# A minibinder against a bacterial gamma-glutamylcyclotransferase AIG2-like domain-containing protein

Target sequence: MPNLFSYGTLQKEQVQLETFGRILKGKKDFLSDYRIRMLEITDPEVLRKSGEKYHPMLEFSGNQEDEVEGVLLEVTEKEILQADAYEVDDYQRIEITFKSGNKGFIYVGK

Starting minibinder: SEIKELVDELMEEFDEAIEEGETLEEVIERARDVLFERMEELRGKYSEDFLEAYIAALLRRLYERWGEDPEYERVFKVLKRILSTNYAPGLFR

In silico complex, binder last:
Amino acid sequence: MPNLFSYGTLQKEQVQLETFGRILKGKKDFLSDYRIRMLEITDPEVLRKSGEKYHPMLEFSGNQEDEVEGVLLEVTEKEILQADAYEVDDYQRIEITFKSGNKGFIYVGK
Amino acid sequence: SEIKELVDELMEEFDEAIEEGETLEEVIERARDVLFERMEELRGKYSEDFLEAYIAALLRRLYERWGEDPEYERVFKVLKRILSTNYAPGLFR
Repeated sequence: MPNLFSYGTLQKEQVQLETFGRILKGKKDFLSDYRIRMLEITDPEVLRKSGEKYHPMLEFSGNQEDEVEGVLLEVTEKEILQADAYEVDDYQRIEITFKSGNKGFIYVGK
Repeated sequence: SEIKELVDELMEEFDEAIEEGETLEEVIERARDVLFERMEELRGKYSEDFLEAYIAALLRRLYERWGEDPEYERVFKVLKRILSTNYAPGLFR
């Protein structure tokens, strides 16, 4: 089963239930050499009025002191395709090795 | 559930606002307007946690309605970007 890394909202059981219809099995892990960057959204088609909006995005920093704590969620291949479909098109999914040595997927900017 | 009822209501609002024979661009414009109006109302009434769960449920329904149809998938793409940008940034992170 693939693993999908969550550092935020996908860890919430209610979000998992509404998205996938089940609570996911997860293990705590750390993503090395990455930091969370807040990406500014400027697309007028999707912005409400004069709002400045920012998305969290994983960014490779190359700094060994940078790490992101999160949870590796065990998902099915179907469920990861659902997540791909619901994620905005600005992101792509890549596989990496986490601090534990486990492999899993993260969403990063294109 | 309350989430299902609210999602059903919004899906009905889309159906009521979108007229037969409209172009894809007209459908997108109407769907955008309906979504913004409803989400602003809900944002004033419900907690952030509730809205996150609501949006997760809504994305499934929007995907079923428009996302699997190549002719209309752009409606889904616009609506999910609005939800992600304005109401639930990083929902799947």

The structures and binding effects described here may be plausible, but all are computed and none has been measured.

## The C-terminal loop and helix 4

The first mutation, F92Q, is in the binder's C-terminal loop, where Phe92 rests against target Thr19 and Tyr86. Predicted binding is essentially unchanged, and the starting design stands. Gln92 keeps Tyr86 but lets go of Thr19, while hydrogen bonds from binder Thr85 and Leu91 to target His55 and Leu10 disappear. The aromatic ring seems dispensable.

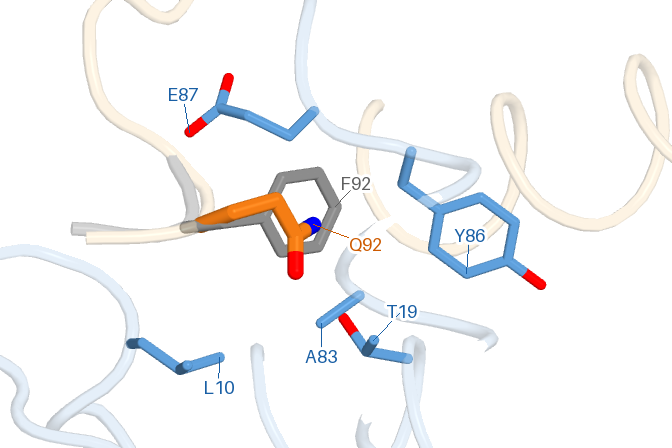
F92Q beside target Leu10, Thr19, Tyr86 and Glu87, with the old side chain gray, the new one orange and target residues blue. In every panel, a dashed line is a polar contact in that particular model; only those that persist from model to model count as bonds in the text.

T85Y changes a helix 4 threonine that touches target Ile41, Val46 and Lys53 and hydrogen-bonds through its backbone to His55. The result is a predicted gain, and this mutant becomes the best design so far. Tyr85 keeps target Ile41 and Val46, lies against His55 and Val88, and hydrogen-bonds to Asp90. The larger ring probably fills this partly hydrophobic patch better, with its hydroxyl finding a polar partner. That appears to outweigh losing the Lys53 contact and the backbone hydrogen bonds from binder residues 84 and 85 to target His55.

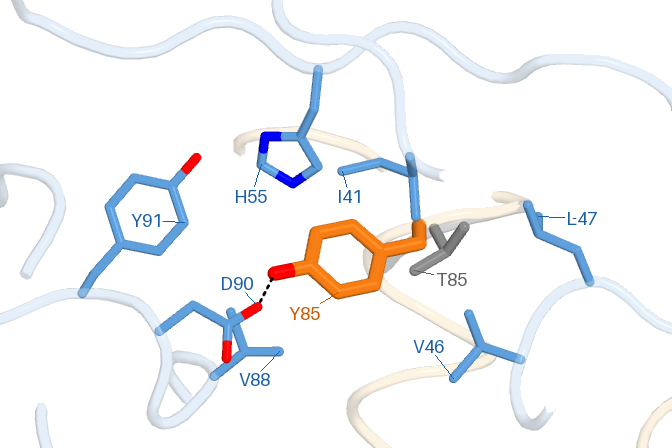
T85Y among target Ile41, Val46, His55, Val88 and Asp90.

## Charged pairs on helices 3 and 4

On helix 3, binder Asp49 forms a salt bridge with target Lys12, and D49N removes its charge. The prediction hardly moves, so Asp49 stays. Asn49 hydrogen-bonds to the same lysine, which suggests that a neutral partner serves about as well.

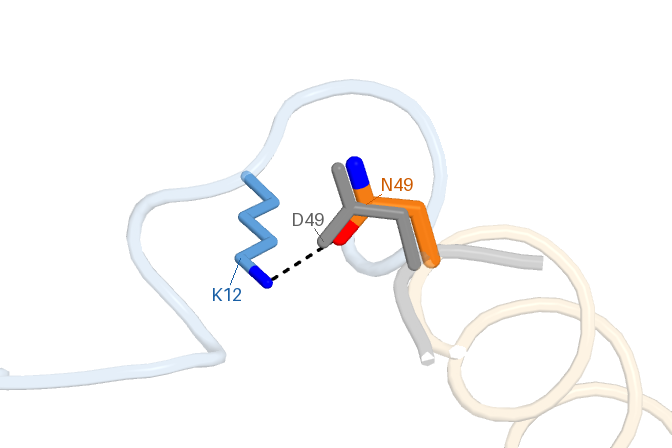
D49N next to target Lys12.

K77E reverses the charge of a helix 4 lysine paired with target Asp89. There is no appreciable predicted gain or loss, and the mutation is left behind. Glu77 now sits near a like charge, and binder Lys80 also loses its salt bridge to Asp89. Perhaps water screens these charges enough that they contribute little.

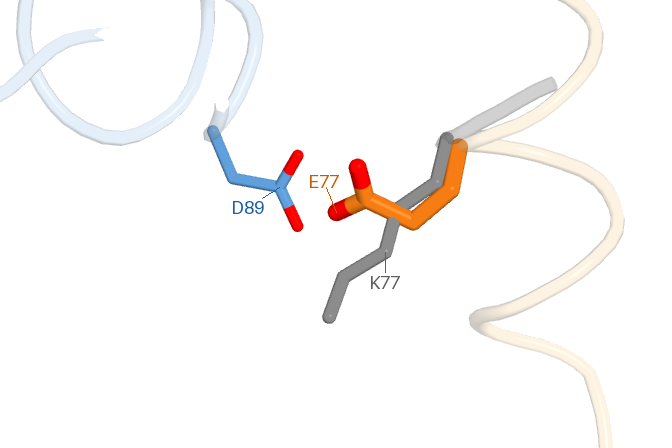
K77E next to target Asp89.

## Side chains facing target Arg48, Val15 and Val46

Binder Phe36, on helix 2, leans against target Arg48, and F36L swaps its ring for a branched aliphatic group. The mutant comes out level with the best design so far and is not kept. Leu36 still meets Arg48, so any attraction between the phenyl ring and the arginine's charge is apparently replaceable.

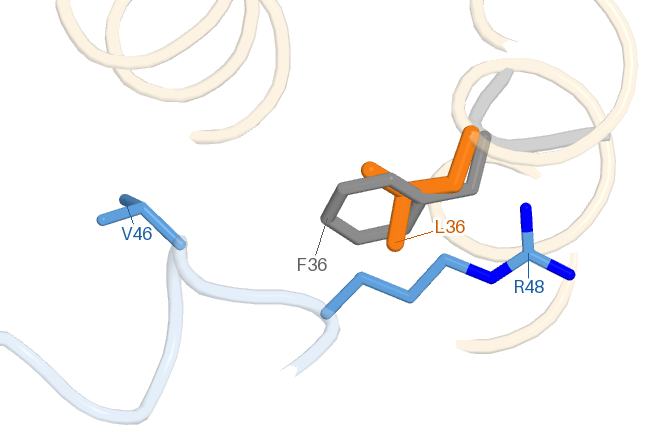
F36L with target Val46 and Arg48.

L91Q puts a polar residue in the binder's loop, where Leu91 touches target Thr9 and Val15 and makes a main-chain hydrogen bond with Leu10. Predicted binding holds steady, and leucine remains. Gln91 preserves the Leu10 bond and the Val15 contact, and its backbone hydrogen-bonds to Thr9. The main chain may matter more here than a hydrophobic side chain.

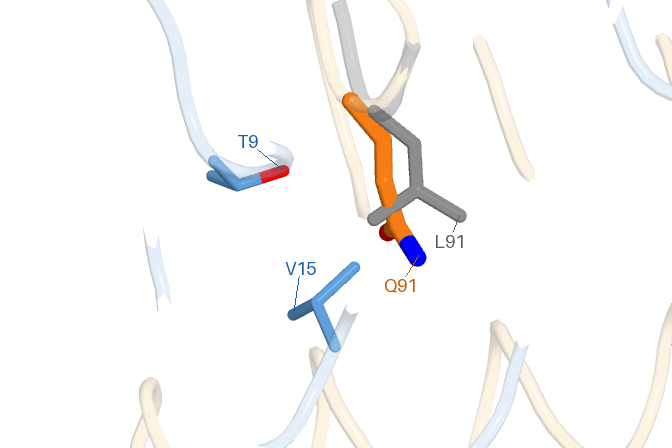
L91Q with target Thr9 and Val15.

Arg81, on binder helix 4, forms salt bridges with target Asp43 and Asp90 while lying along Val46 and Val88. R81I makes no real difference to the prediction and is not carried forward. Ile81 gives up the salt bridges but keeps both valines, and binder Asn86 picks up target Leu47. The arginine's nonpolar stem may be its more useful part, or the new packing may offset the lost charge.

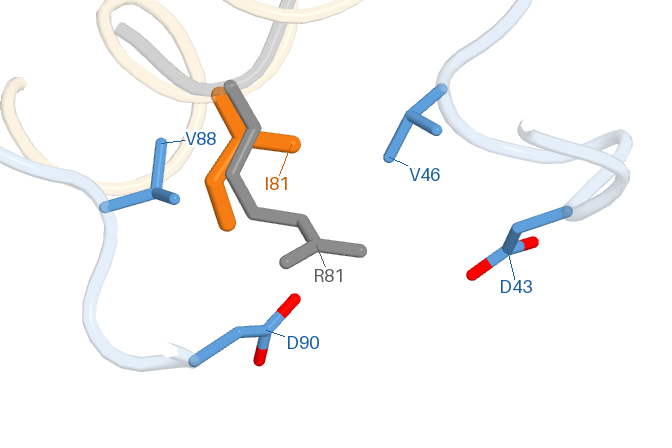
R81I among target Asp43, Val46, Val88 and Asp90.

## Helices 2 and 3

A56L enlarges a helix 3 alanine that sits against target Glu18. A large predicted loss follows, and Ala56 is retained. Leu56 reaches target Val15 as well as Glu18, but binder Ile3 and Ala57 both lose Glu18, and the main-chain bond between binder Leu91 and target Leu10 breaks. The likely explanation is crowding: the helix lies so close to the target that a leucine wedges the surfaces apart.

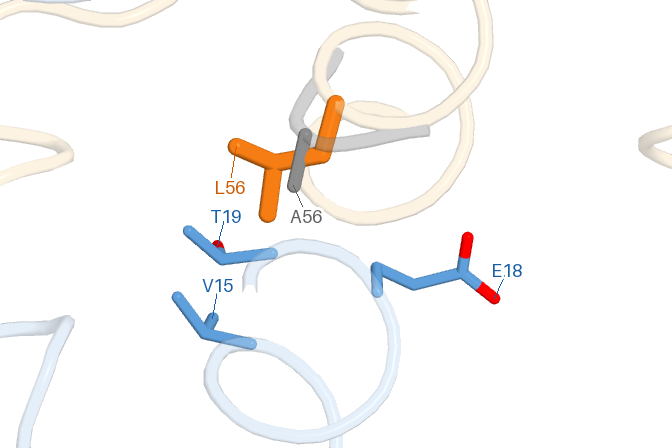
A56L facing target Val15, Glu18 and Thr19.

F36H returns to the helix 2 phenylalanine beside target Arg48, this time with a polar ring. It brings a predicted gain and joins Tyr85 in the best design so far. His36 still rests against Arg48, while binder Arg32 loses its hydrogen bond to the backbone of target Glu45, and binder Ile82 loses target Val46. These contacts do not explain the gain. Since leucine changed little, histidine's polarity may simply suit this charged stretch of the target better than either hydrophobic residue.

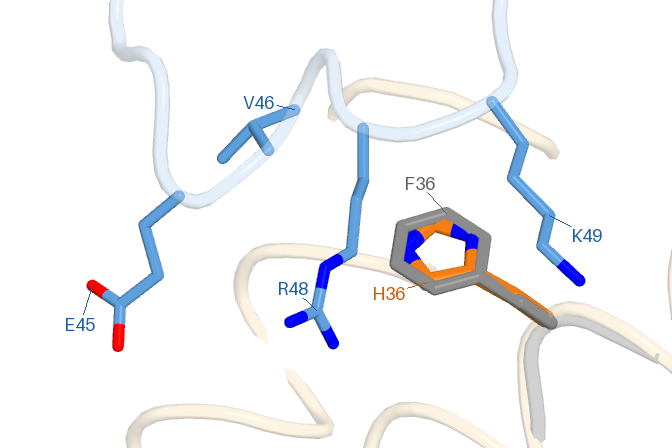
F36H with target Glu45, Val46, Arg48 and Lys49.

Binder Ala57 also touches target Glu18 from helix 3, and A57G removes its methyl group. The predicted effect is negligible, so alanine stays. Gly57 only grazes Glu18, while binder Ile82 regains target Val46 and binder Tyr85 loses it. The methyl contact evidently adds little.

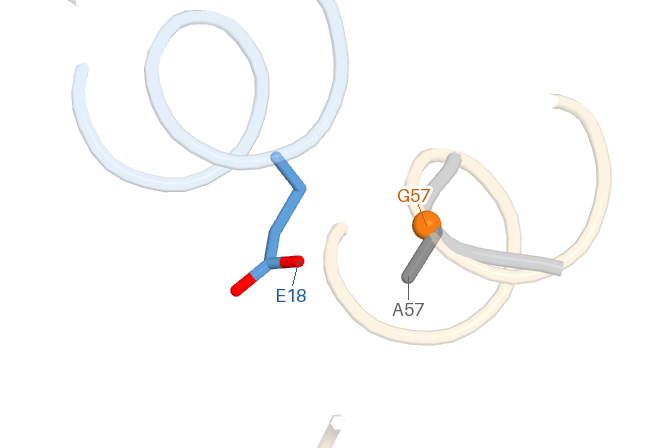
A57G next to target Glu18.

D49G strips away the helix 3 side chain that pairs with target Lys12. This mutant neither gains nor loses in the prediction and is set aside. Gly49 has no lasting contact with the target. Together with the asparagine result, this implies that the salt bridge is optional, possibly because binder Glu52 also pairs with Lys12.

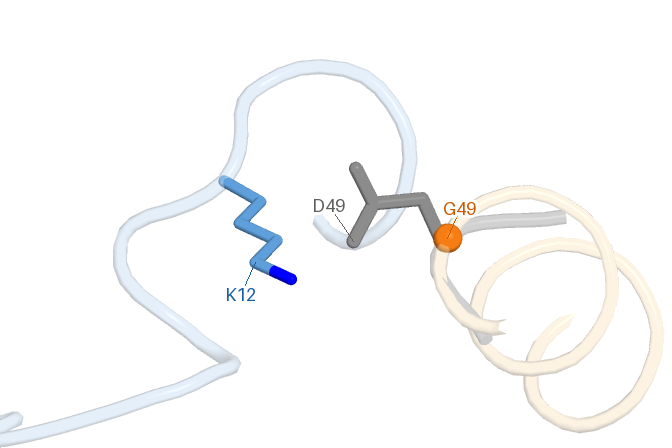
D49G next to target Lys12.

## Helix 4 and the C-terminus

Phe76, on binder helix 4, only brushes target Ala85 and Tyr86. With F76I, predicted binding stays where it was, and the design keeps its phenylalanine. Ile76 makes no consistent target contact, while binder Tyr63 gains a hydrogen bond to the backbone of target Ala85. There was probably little to lose from so light a touch.

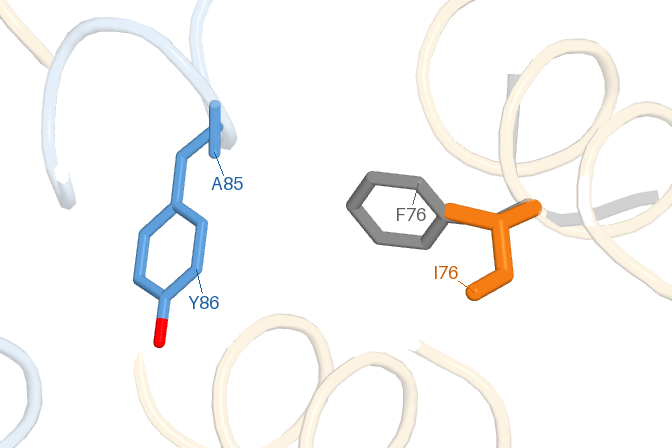
F76I near target Ala85 and Tyr86.

R93Q alters the binder's C-terminal residue. The backbone of Arg93 hydrogen-bonds to target Ser6, Tyr7 and Gly8. The residue also lies against target Tyr7, Tyr91 and Tyr107, hydrogen-bonds to the backbone of Pro56 and forms a salt bridge with Glu87. The mutation gives a predicted gain and is added to the best design so far.

Gln93 preserves the backbone bonds and the tyrosine contacts, hydrogen-bonds to target Tyr7 and Glu87, and nestles against Pro56. Nearby, binder Phe76 settles against target Ala85, and binder Phe92 against target Glu87. A shorter, neutral amide plausibly fits this tyrosine-lined site better, satisfying its polar groups without the cost of partly burying a charge.

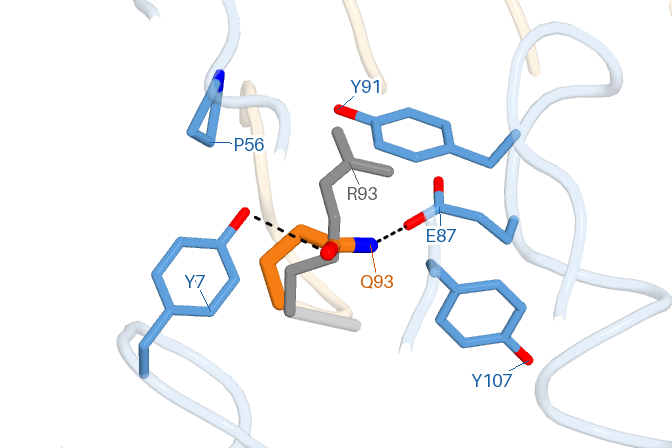
R93Q among target Tyr7, Pro56, Glu87, Tyr91 and Tyr107.

Q93G then removes that glutamine side chain, which contacts target Tyr7, Pro56, Glu87, Tyr91 and Tyr107. The outcome is a predicted loss, so Gln93 stays. Gly93 holds only the main-chain bonds to target Tyr7 and Gly8, and binder Phe76, Tyr85 and Leu91 slip off target Ala85, Asp90 and Val15, respectively. Backbone anchoring alone seems unable to match a filled site, and glycine may also loosen the tail.

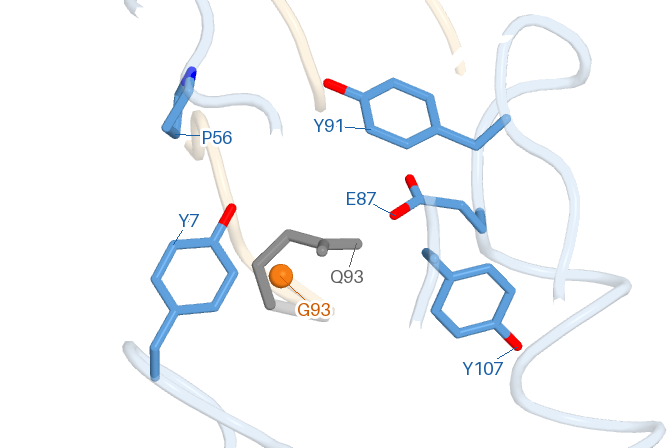
Q93G among target Tyr7, Pro56, Glu87, Tyr91 and Tyr107.

F76V revisits helix 4, now that binder Phe76 rests against target Ala85. No meaningful predicted change results, and the mutation is dropped. Val76 makes no stable contact with the target. As with isoleucine, withdrawing from this spot appears to cost little, even though the ring now makes firmer contact.

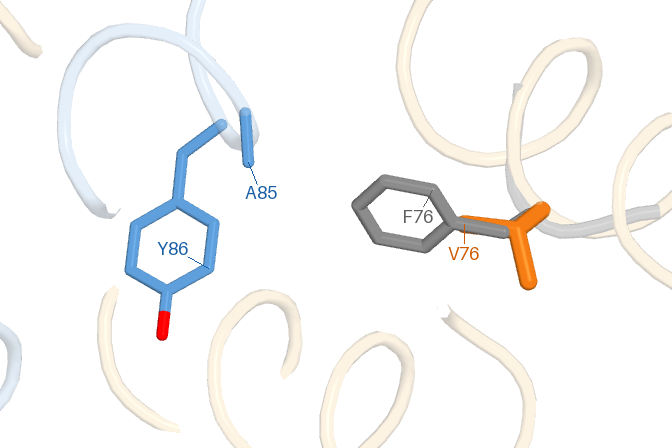
F76V near target Ala85 and Tyr86.

## Helix 2 beside target Lys49

E40V replaces a helix 2 glutamate that just skims target Lys49. The mutant is predicted to bind about as well as the best design so far, which keeps Glu40. Val40 stays largely clear of the target. The opposite charges were probably too loosely associated to matter.

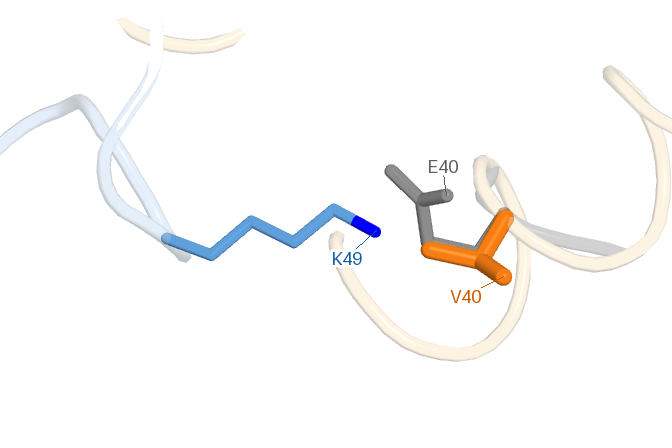
E40V near target Lys49.

## The complex and what the target wants

The best design overall carries T85Y, F36H and R93Q. Together they give a large predicted gain over the start, and the interface is modelled with confidence.

Final minibinder: SEIKELVDELMEEFDEAIEEGETLEEVIERARDVLHERMEELRGKYSEDFLEAYIAALLRRLYERWGEDPEYERVFKVLKRILSYNYAPGLFQ

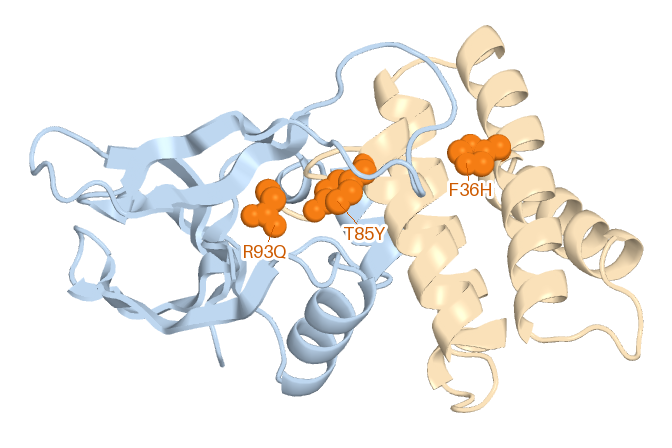
The whole final complex, with the target pale blue, the binder pale orange and the side chains that differ from the start as orange spheres.

The predictions favor a binder whose C-terminal backbone hydrogen-bonds to target Ser6, Tyr7 and Gly8, with a neutral polar side chain at position 93 among the target's tyrosines. Glutamine does better there than arginine or glycine. At binder position 85 they favor tyrosine, whose ring covers target Ile41, His55 and Val88 while it hydrogen-bonds to Asp90. At position 36, beside target Arg48, histidine is preferred to phenylalanine or leucine, though the reason is uncertain.

Binder position 56, facing target Glu18, appears to need a small side chain such as alanine. Bulk there and an emptied site at position 93 are the clearest things to avoid. Binder Arg60, Tyr63 and Lys80 also contact the target, around Glu18 and the stretch from Ala85 to Asp89, but were never mutated, so their importance is untested.

Positions 40, 49, 57, 76, 77, 81, 91 and 92 of the binder each tolerate the substitutions tried, including several that remove salt bridges. For this target, the predictions favor a close fit and well-placed hydrogen bonds over simply pairing opposite charges.